# Shaping a nanobody against a VapC toxin

The surface this nanobody covers is mostly helical: a hydrophobic patch of leucine, isoleucine and tryptophan side chains, with acidic residues and serine alongside. It belongs to a VapC family toxin from a type II toxin-antitoxin system of Microbacterium.

Target sequence: MILYVDASAVVPLVFDEPTSTRCRHLWDSASAFVSARATYVEVAAAIASAVRASRIDQTEADEARVLLDILWSDVSVVELDELLMLSAADCAREFRLRGYDAVHCASAISAAGVDAVSASGDRALLRAWLEVGLTVADVAE

Starting nanobody: QVQLQESGGGLVQPGGSLRLSCAASGTIFRSSVVGWYRQAPGKERELVASILGSGRTFYAESVEGRFTISRDNVKNTLYLQMNSLKPEDTAMYYCRDFWDSSWGQGTQVTVSS

The predicted pose of the binder on its target:
Amino acid sequence: MILYVDASAVVPLVFDEPTSTRCRHLWDSASAFVSARATYVEVAAAIASAVRASRIDQTEADEARVLLDILWSDVSVVELDELLMLSAADCAREFRLRGYDAVHCASAISAAGVDAVSASGDRALLRAWLEVGLTVADVAE
Amino acid sequence: QVQLQESGGGLVQPGGSLRLSCAASGTIFRSSVVGWYRQAPGKERELVASILGSGRTFYAESVEGRFTISRDNVKNTLYLQMNSLKPEDTAMYYCRDFWDSSWGQGTQVTVSS
């Protein structure tokens, strides 16, 4: 299967979260990976936020950044060009999504094809994906 | 938990070659992110090379072009071919499954004239 991931499906791969076992299983069962260009910085920001919250120390954060770069090298990236951003604006209106969720909605639709699964822990994004006919995986359940 | 056993280290002259092996037990090795780290005395462990389930590889800049990571999915074995070895490659070498936080004993590589 081809797996689309948003930041909530990648963060548990790079440091331990309650959803880590499920996210690792999804990753291991996929043959190809897709995400939006913005996901990289979203995950980097989540690592930095986890340090500030004392959930991980700086050594763990440094390891998480190494792992992010390794995993990212295998990701096919949807670029945030003008056409995608116009589609994201339509998603934001139609499904009442915040900006980042709207980008992921449009990005997953852009990458949609036979044998694709879109993974997230965000309920609003999962609902929007279901409404447009995508196959989804809820990493929170 | 994946159990990893490193081998193939030794003493070699500058410019020489070694091939490290890592035997894995467990069920997820084919799909897991795996790689080689090294640690010289008094230094932090550093990533040397990794290989993903897709076959894509990643190398530290200091070893790119000289080292080659590979895996044999039938034997469930990870390899590191090290060519054009330099004294600065002297270290204890460890293999790792990135989903597993434990470390093995490693295999010593010593490059000296």

All structures and binding effects here are predicted by computation, and none is measured. Numbering runs sequentially along each chain and follows no antibody scheme.

At the start, the nanobody's CDR2 loop lies against target I70, S73 and D74. In CDR3, F98 rests on target L67 and I70, while W99 reaches the area around target W27. Each candidate is made from the best design so far, which we call the template.

## 1. L52W

Binder L52, in CDR2, sits against target I70 and D74. Which way does L52W shift predicted affinity?

Sharply downward, so the template stays. The candidate has no reliable modelled placement on the target, which suggests that tryptophan is too bulky for the space leucine fills.

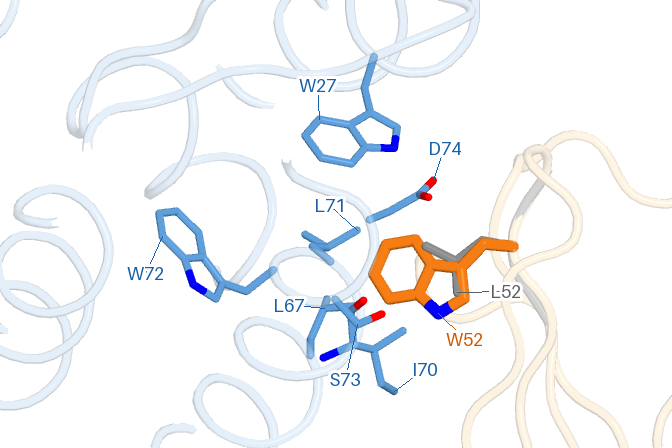
L52W laid onto the earlier design's pose, with the old side chain gray, the new one orange and target residues, including I70, L71 and D74, blue. These views use one predicted model apiece and draw its polar contacts as dashes; the text follows the consensus of the predictions, so the two can differ.

## 2. S32R

In CDR1, binder S32 only grazes target D28. In which direction, if any, does binding move with S32R?

Downward: predicted binding deteriorates, and serine stays. Arginine near an aspartate might seem to promise a salt bridge, but no trustworthy complex emerges to show one. The long side chain may simply not fit.

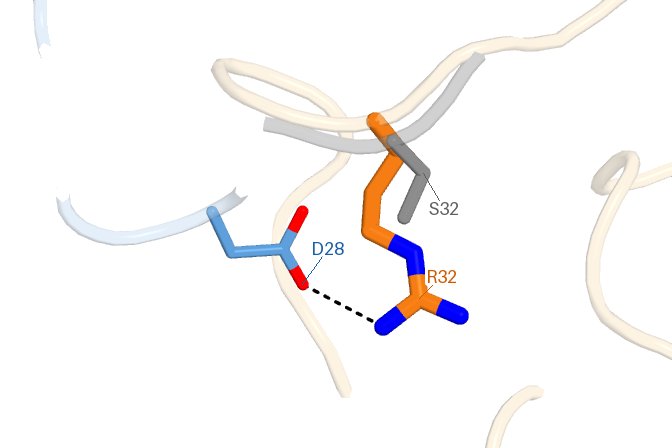
S32R beside target D28.

## 3. F58I

Binder F58, in CDR2, leans on target I70. Is the F58I candidate a poorer binder than the template?

No, it is predicted to be far better, and it becomes the template. I58 keeps the contact with target I70, and framework residue L47 now meets target V66. The smaller side chain plausibly lets this face of the nanobody settle closer to the helix.

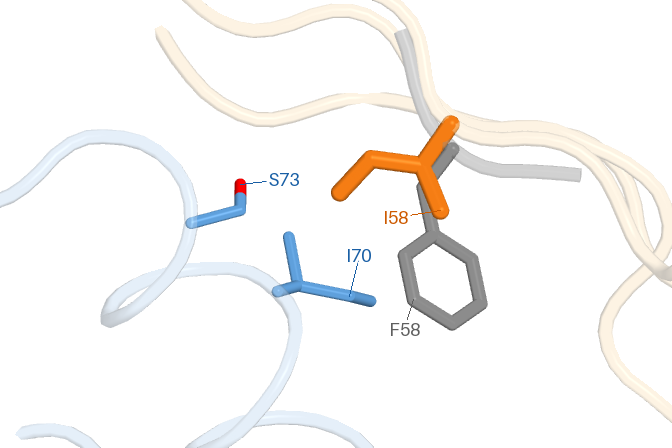
F58I with target I70 and S73.

## 4. R56Y

Binder R56, in CDR2, lies along target S73, hydrogen-bonds to its backbone and forms a salt bridge with D74. Is R56Y predicted to strengthen or weaken binding?

To weaken it, so arginine remains. Tyrosine retains only the packing against S73, and binder L47 parts from target V66. Perhaps the large ring cannot engage D74 and nudges the nanobody out of position.

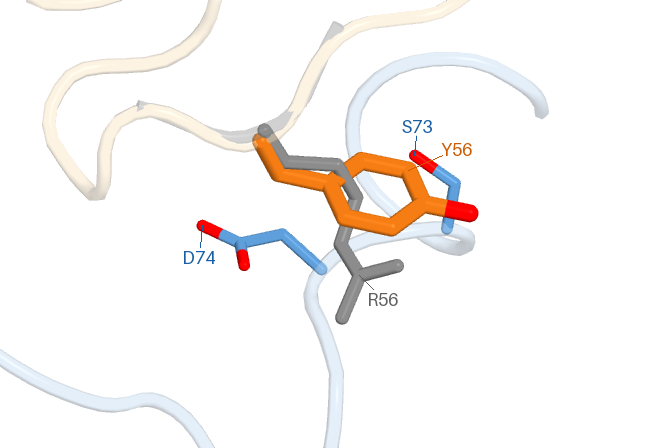
R56Y with target S73 and D74.

## 5. S54T/I58N

In CDR2, binder S54 hydrogen-bonds to target D74, while I58 touches target I70. Where does S54T/I58N send affinity?

Upward, by prediction, and both swaps enter the template. T54 keeps the hydrogen bond and also packs against D74, while N58 trades I70 for a hydrogen bond to target S73. Elsewhere, binder L52 gains target L71, and binder W99 gains L67 while losing its packing against D28. Threonine's extra methyl and asparagine's amide could each help, but since they arrive together, neither can claim the credit.

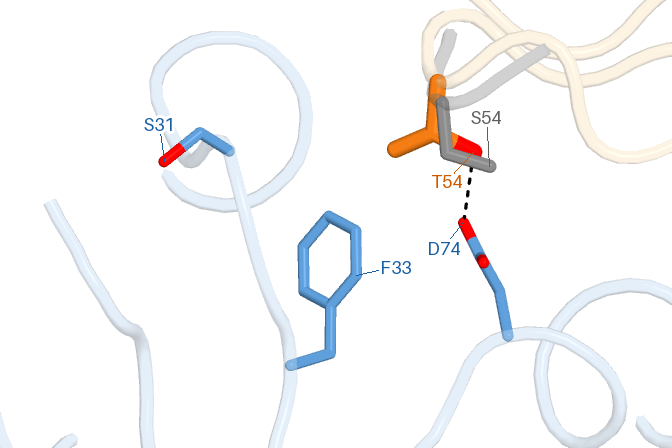
S54T with target S31, F33 and D74.

## 6. R56K

Binder R56 now rests against both target S73 and D74, with its backbone hydrogen bond and salt bridge intact. Does R56K move binding in either direction?

Predicted binding stays about level, and the template is unchanged. Lysine lies against both residues but shows neither polar interaction. Those bonds apparently add little net benefit, perhaps because water competes for the same groups.

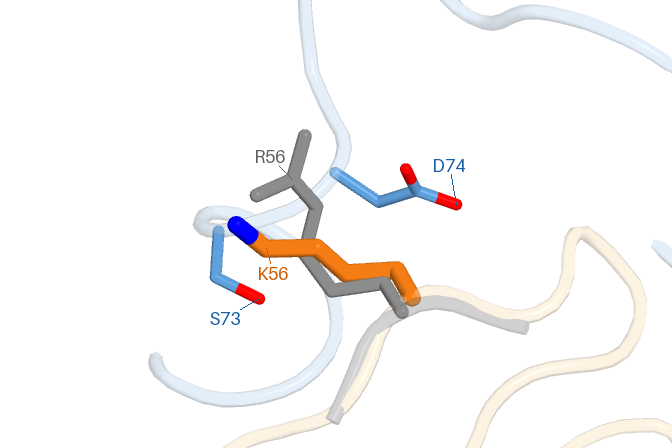
R56K with target S73 and D74.

## 7. T54H

Binder T54 both touches and hydrogen-bonds to target D74. Does T54H give a poorer binder than the template?

Yes, a far poorer one in the prediction, so threonine stays. Histidine leaves D74 for target S31, and binder L52 loses target L71. The ring probably needs more room than the spot beside D74 offers, displacing the loop.

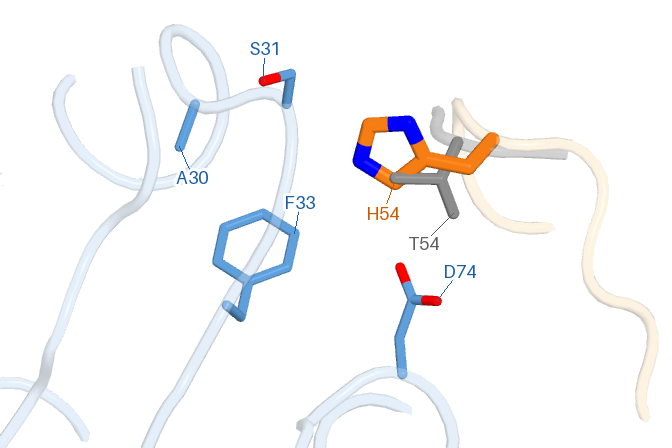
T54H with target A30, S31, F33 and D74.

## 8. R56H

Return to binder R56, with its hydrogen bond to the backbone of target S73 and its salt bridge to D74. Should we expect R56H to strengthen or weaken binding?

Neither; predicted binding is about the same, and the template keeps arginine. Histidine hydrogen-bonds to the backbone and side chain of S73 and contacts both S73 and D74, while binder T54 picks up target F33. Like lysine, and unlike tyrosine on an earlier template, it stays against D74, which may matter more than charge.

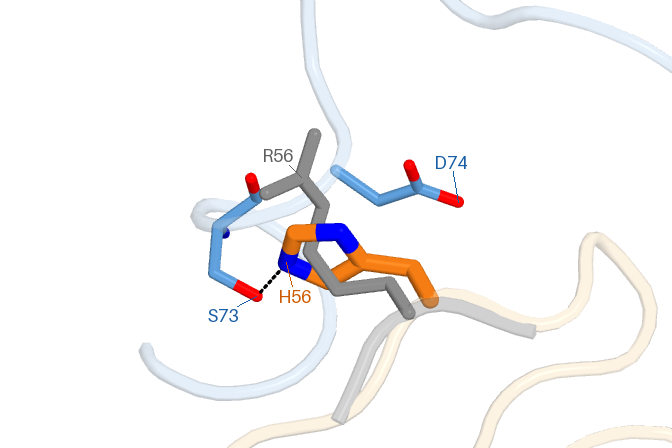
R56H with target S73 and D74.

## 9. T54N

Binder T54 offers target D74 a hydroxyl on a compact, branched side chain. In which direction does T54N shift affinity?

Steeply downward in the prediction, and the candidate is set aside. Asparagine still hydrogen-bonds to D74, but the packing there disappears, as does the contact between binder L52 and target L71. A hydrogen bond alone seems insufficient: as with histidine, a longer side chain may disturb the loop's fit.

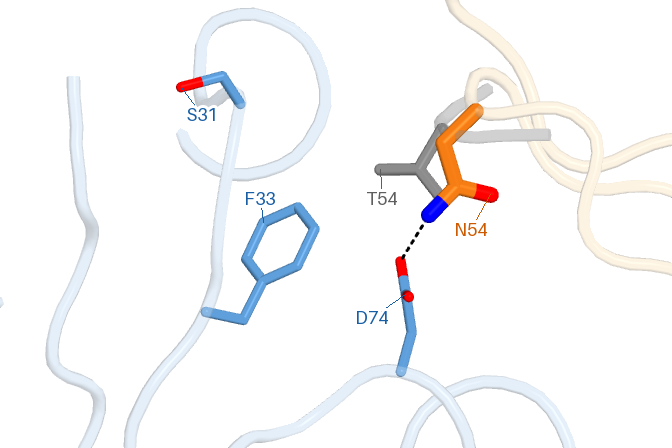
T54N with target S31, F33 and D74.

## 10. L52F

In this template, binder L52 nestles among target I70, L71 and D74. What change in binding, if any, follows L52F?

Predicted binding falls a long way, so leucine stays. No dependable bound arrangement is found. Taken with tryptophan, this suggests that the site cannot accommodate a rigid aromatic ring, however hydrophobic.

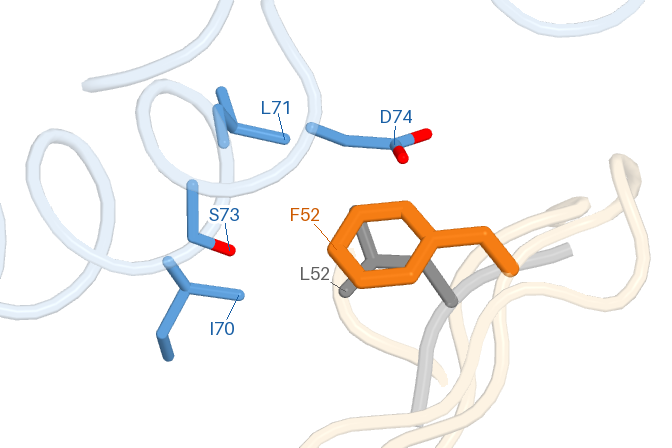
L52F with target I70, L71, S73 and D74.

## 11. R56I/W99I

Binder R56 engages target S73 and D74. Binder W99, in CDR3, spreads across target L13, R24, W27, L67 and L71 and hydrogen-bonds to D28. Is R56I/W99I a poorer binder than the template?

Yes, it is computed to be much poorer, and neither swap is kept. The nanobody can no longer be placed with confidence. Losing tryptophan is the likelier cause, since isoleucine has neither its broad ring nor its side-chain hydrogen-bond donor. However, neither swap is tested alone, and R56I may contribute.

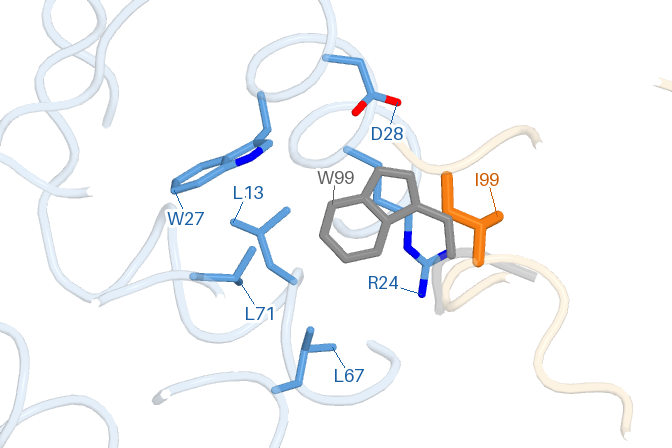
W99I laid onto the earlier design's pose, with target L13, R24, W27, D28, L67 and L71.

## 12. R30G

Binder R30, in CDR1, makes no lasting contact with the target. Is R30G predicted to strengthen or weaken binding?

To strengthen it, and this candidate becomes the template. Glycine makes no lasting contact either, so the contacts do not explain the gain. One possibility is that glycine's backbone freedom lets CDR1 take a more suitable shape.

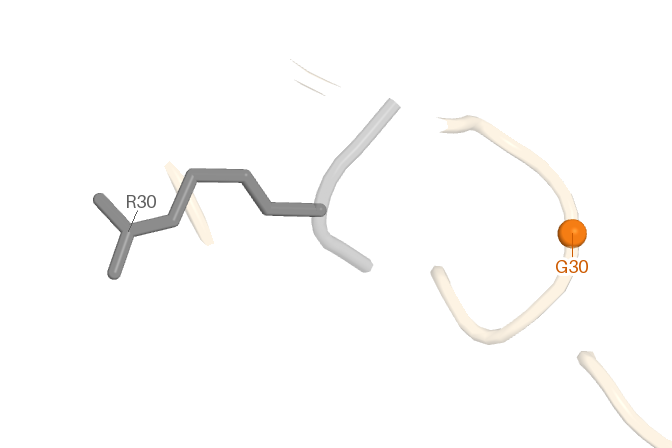
R30G, with the old binder laid onto the new pose and no target residue near enough to draw.

## 13. R56K

With G30 in place, binder R56 hydrogen-bonds to the backbone of target S73 and both touches and salt-bridges D74. Which way does R56K move affinity on this template?

Neither way; predicted affinity is about unchanged, and arginine is retained. Lysine again rests on S73 and D74 without the polar bonds, supporting the idea that covering this spot is enough.

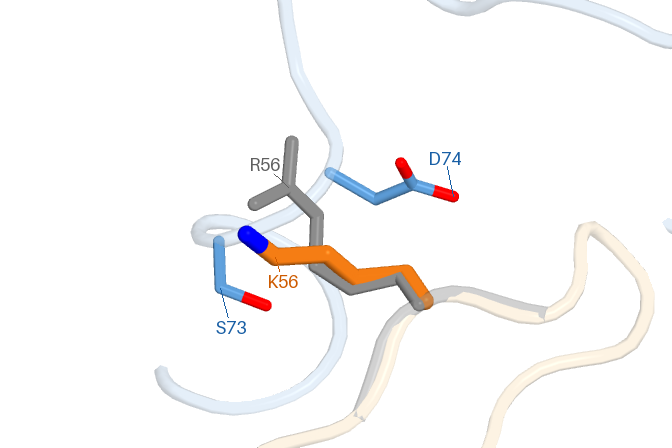
R56K beside target S73 and D74.

## 14. L52N/R96N

Binder L52 contacts target I70, L71 and D74, while binder R96, in CDR3, forms a salt bridge with target E63. Does binding go up, down or nowhere with L52N/R96N?

Far down, by prediction, and the template stands. There is no credible modelled complex to inspect. One swap puts a polar amide against hydrophobic residues and the other removes a charge pair, so either or both could be responsible.

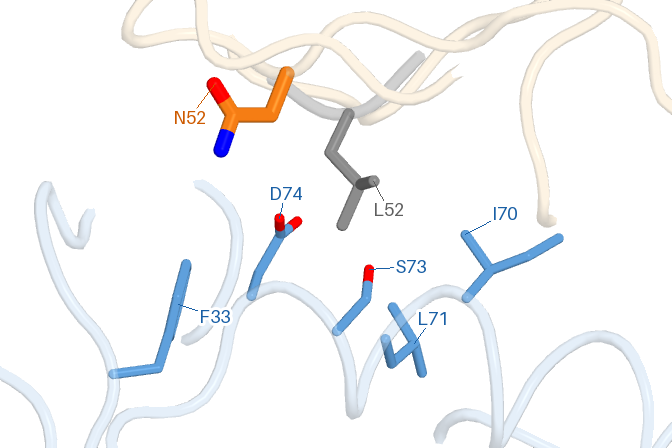
L52N with target F33, I70, L71, S73 and D74.

## 15. S50V

Binder S50, in CDR2, touches target I70. Does the S50V candidate bind more poorly than the template?

Yes, it is predicted to be poorer, and serine stays. Valine still touches I70, but binder L52 loses target L71, and the salt bridge from binder R96 to target E63 breaks. The added bulk may prop the surfaces apart, even though valine suits isoleucine chemically.

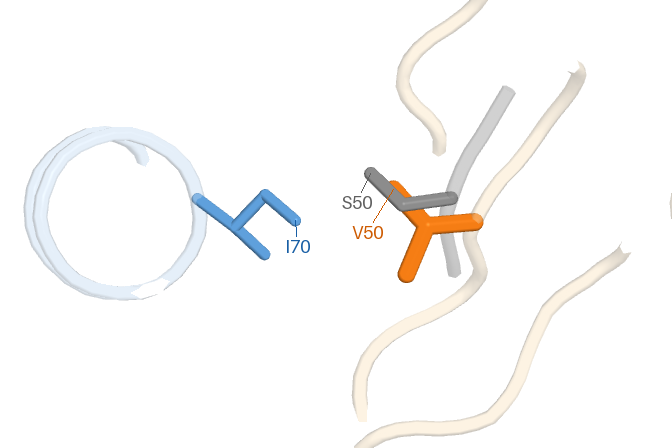
S50V with target I70.

## What this target wants from a binder

The best design overall is candidate 12, which carries R30G/S54T/F58N relative to the starting nanobody and is predicted to bind far better than it.

Final sequence: QVQLQESGGGLVQPGGSLRLSCAASGTIFGSSVVGWYRQAPGKERELVASILGTGRTNYAESVEGRFTISRDNVKNTLYLQMNSLKPEDTAMYYCRDFWDSSWGQGTQVTVSS

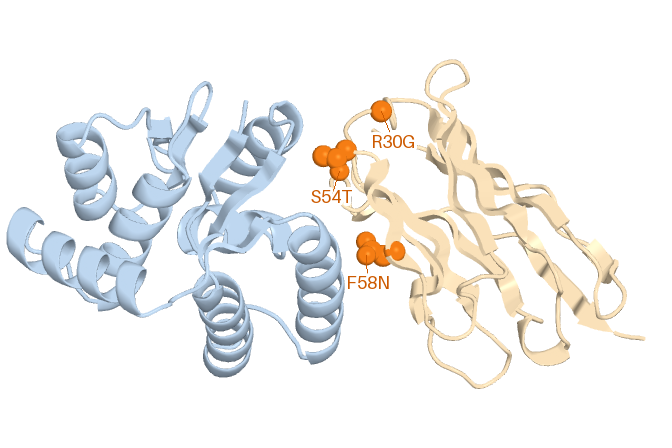
The whole final complex, with the target pale blue, the binder pale orange and the side chains that differ from the start as orange spheres.

The predictions favor a closely fitted hydrophobic center. Binder L47, S50, L52 and F98 gather around target I70, and W99 covers the neighboring patch that includes target W27 and L71. Leucine is preferred to aromatic rings at binder position 52, and small serine to valine at 50.

Around that center, they favor a compact hydroxyl side chain at binder position 54, facing target D74. Position 58 does better with isoleucine than phenylalanine, and better again with asparagine when T54 accompanies it. Position 56 accepts arginine, lysine or histidine, all of which reach both target S73 and D74. Glycine is favored over arginine at 30, for reasons that remain unclear. Binder W99 and R96 look worth keeping, although each is replaced only alongside another swap.

The predictions argue against added bulk at binder positions 32, 50, 52 and 54, and against tyrosine at 56. On this surface, a swap can preserve its own contact and still cost contacts elsewhere, so the favored side chains are those that also let their neighbors stay seated.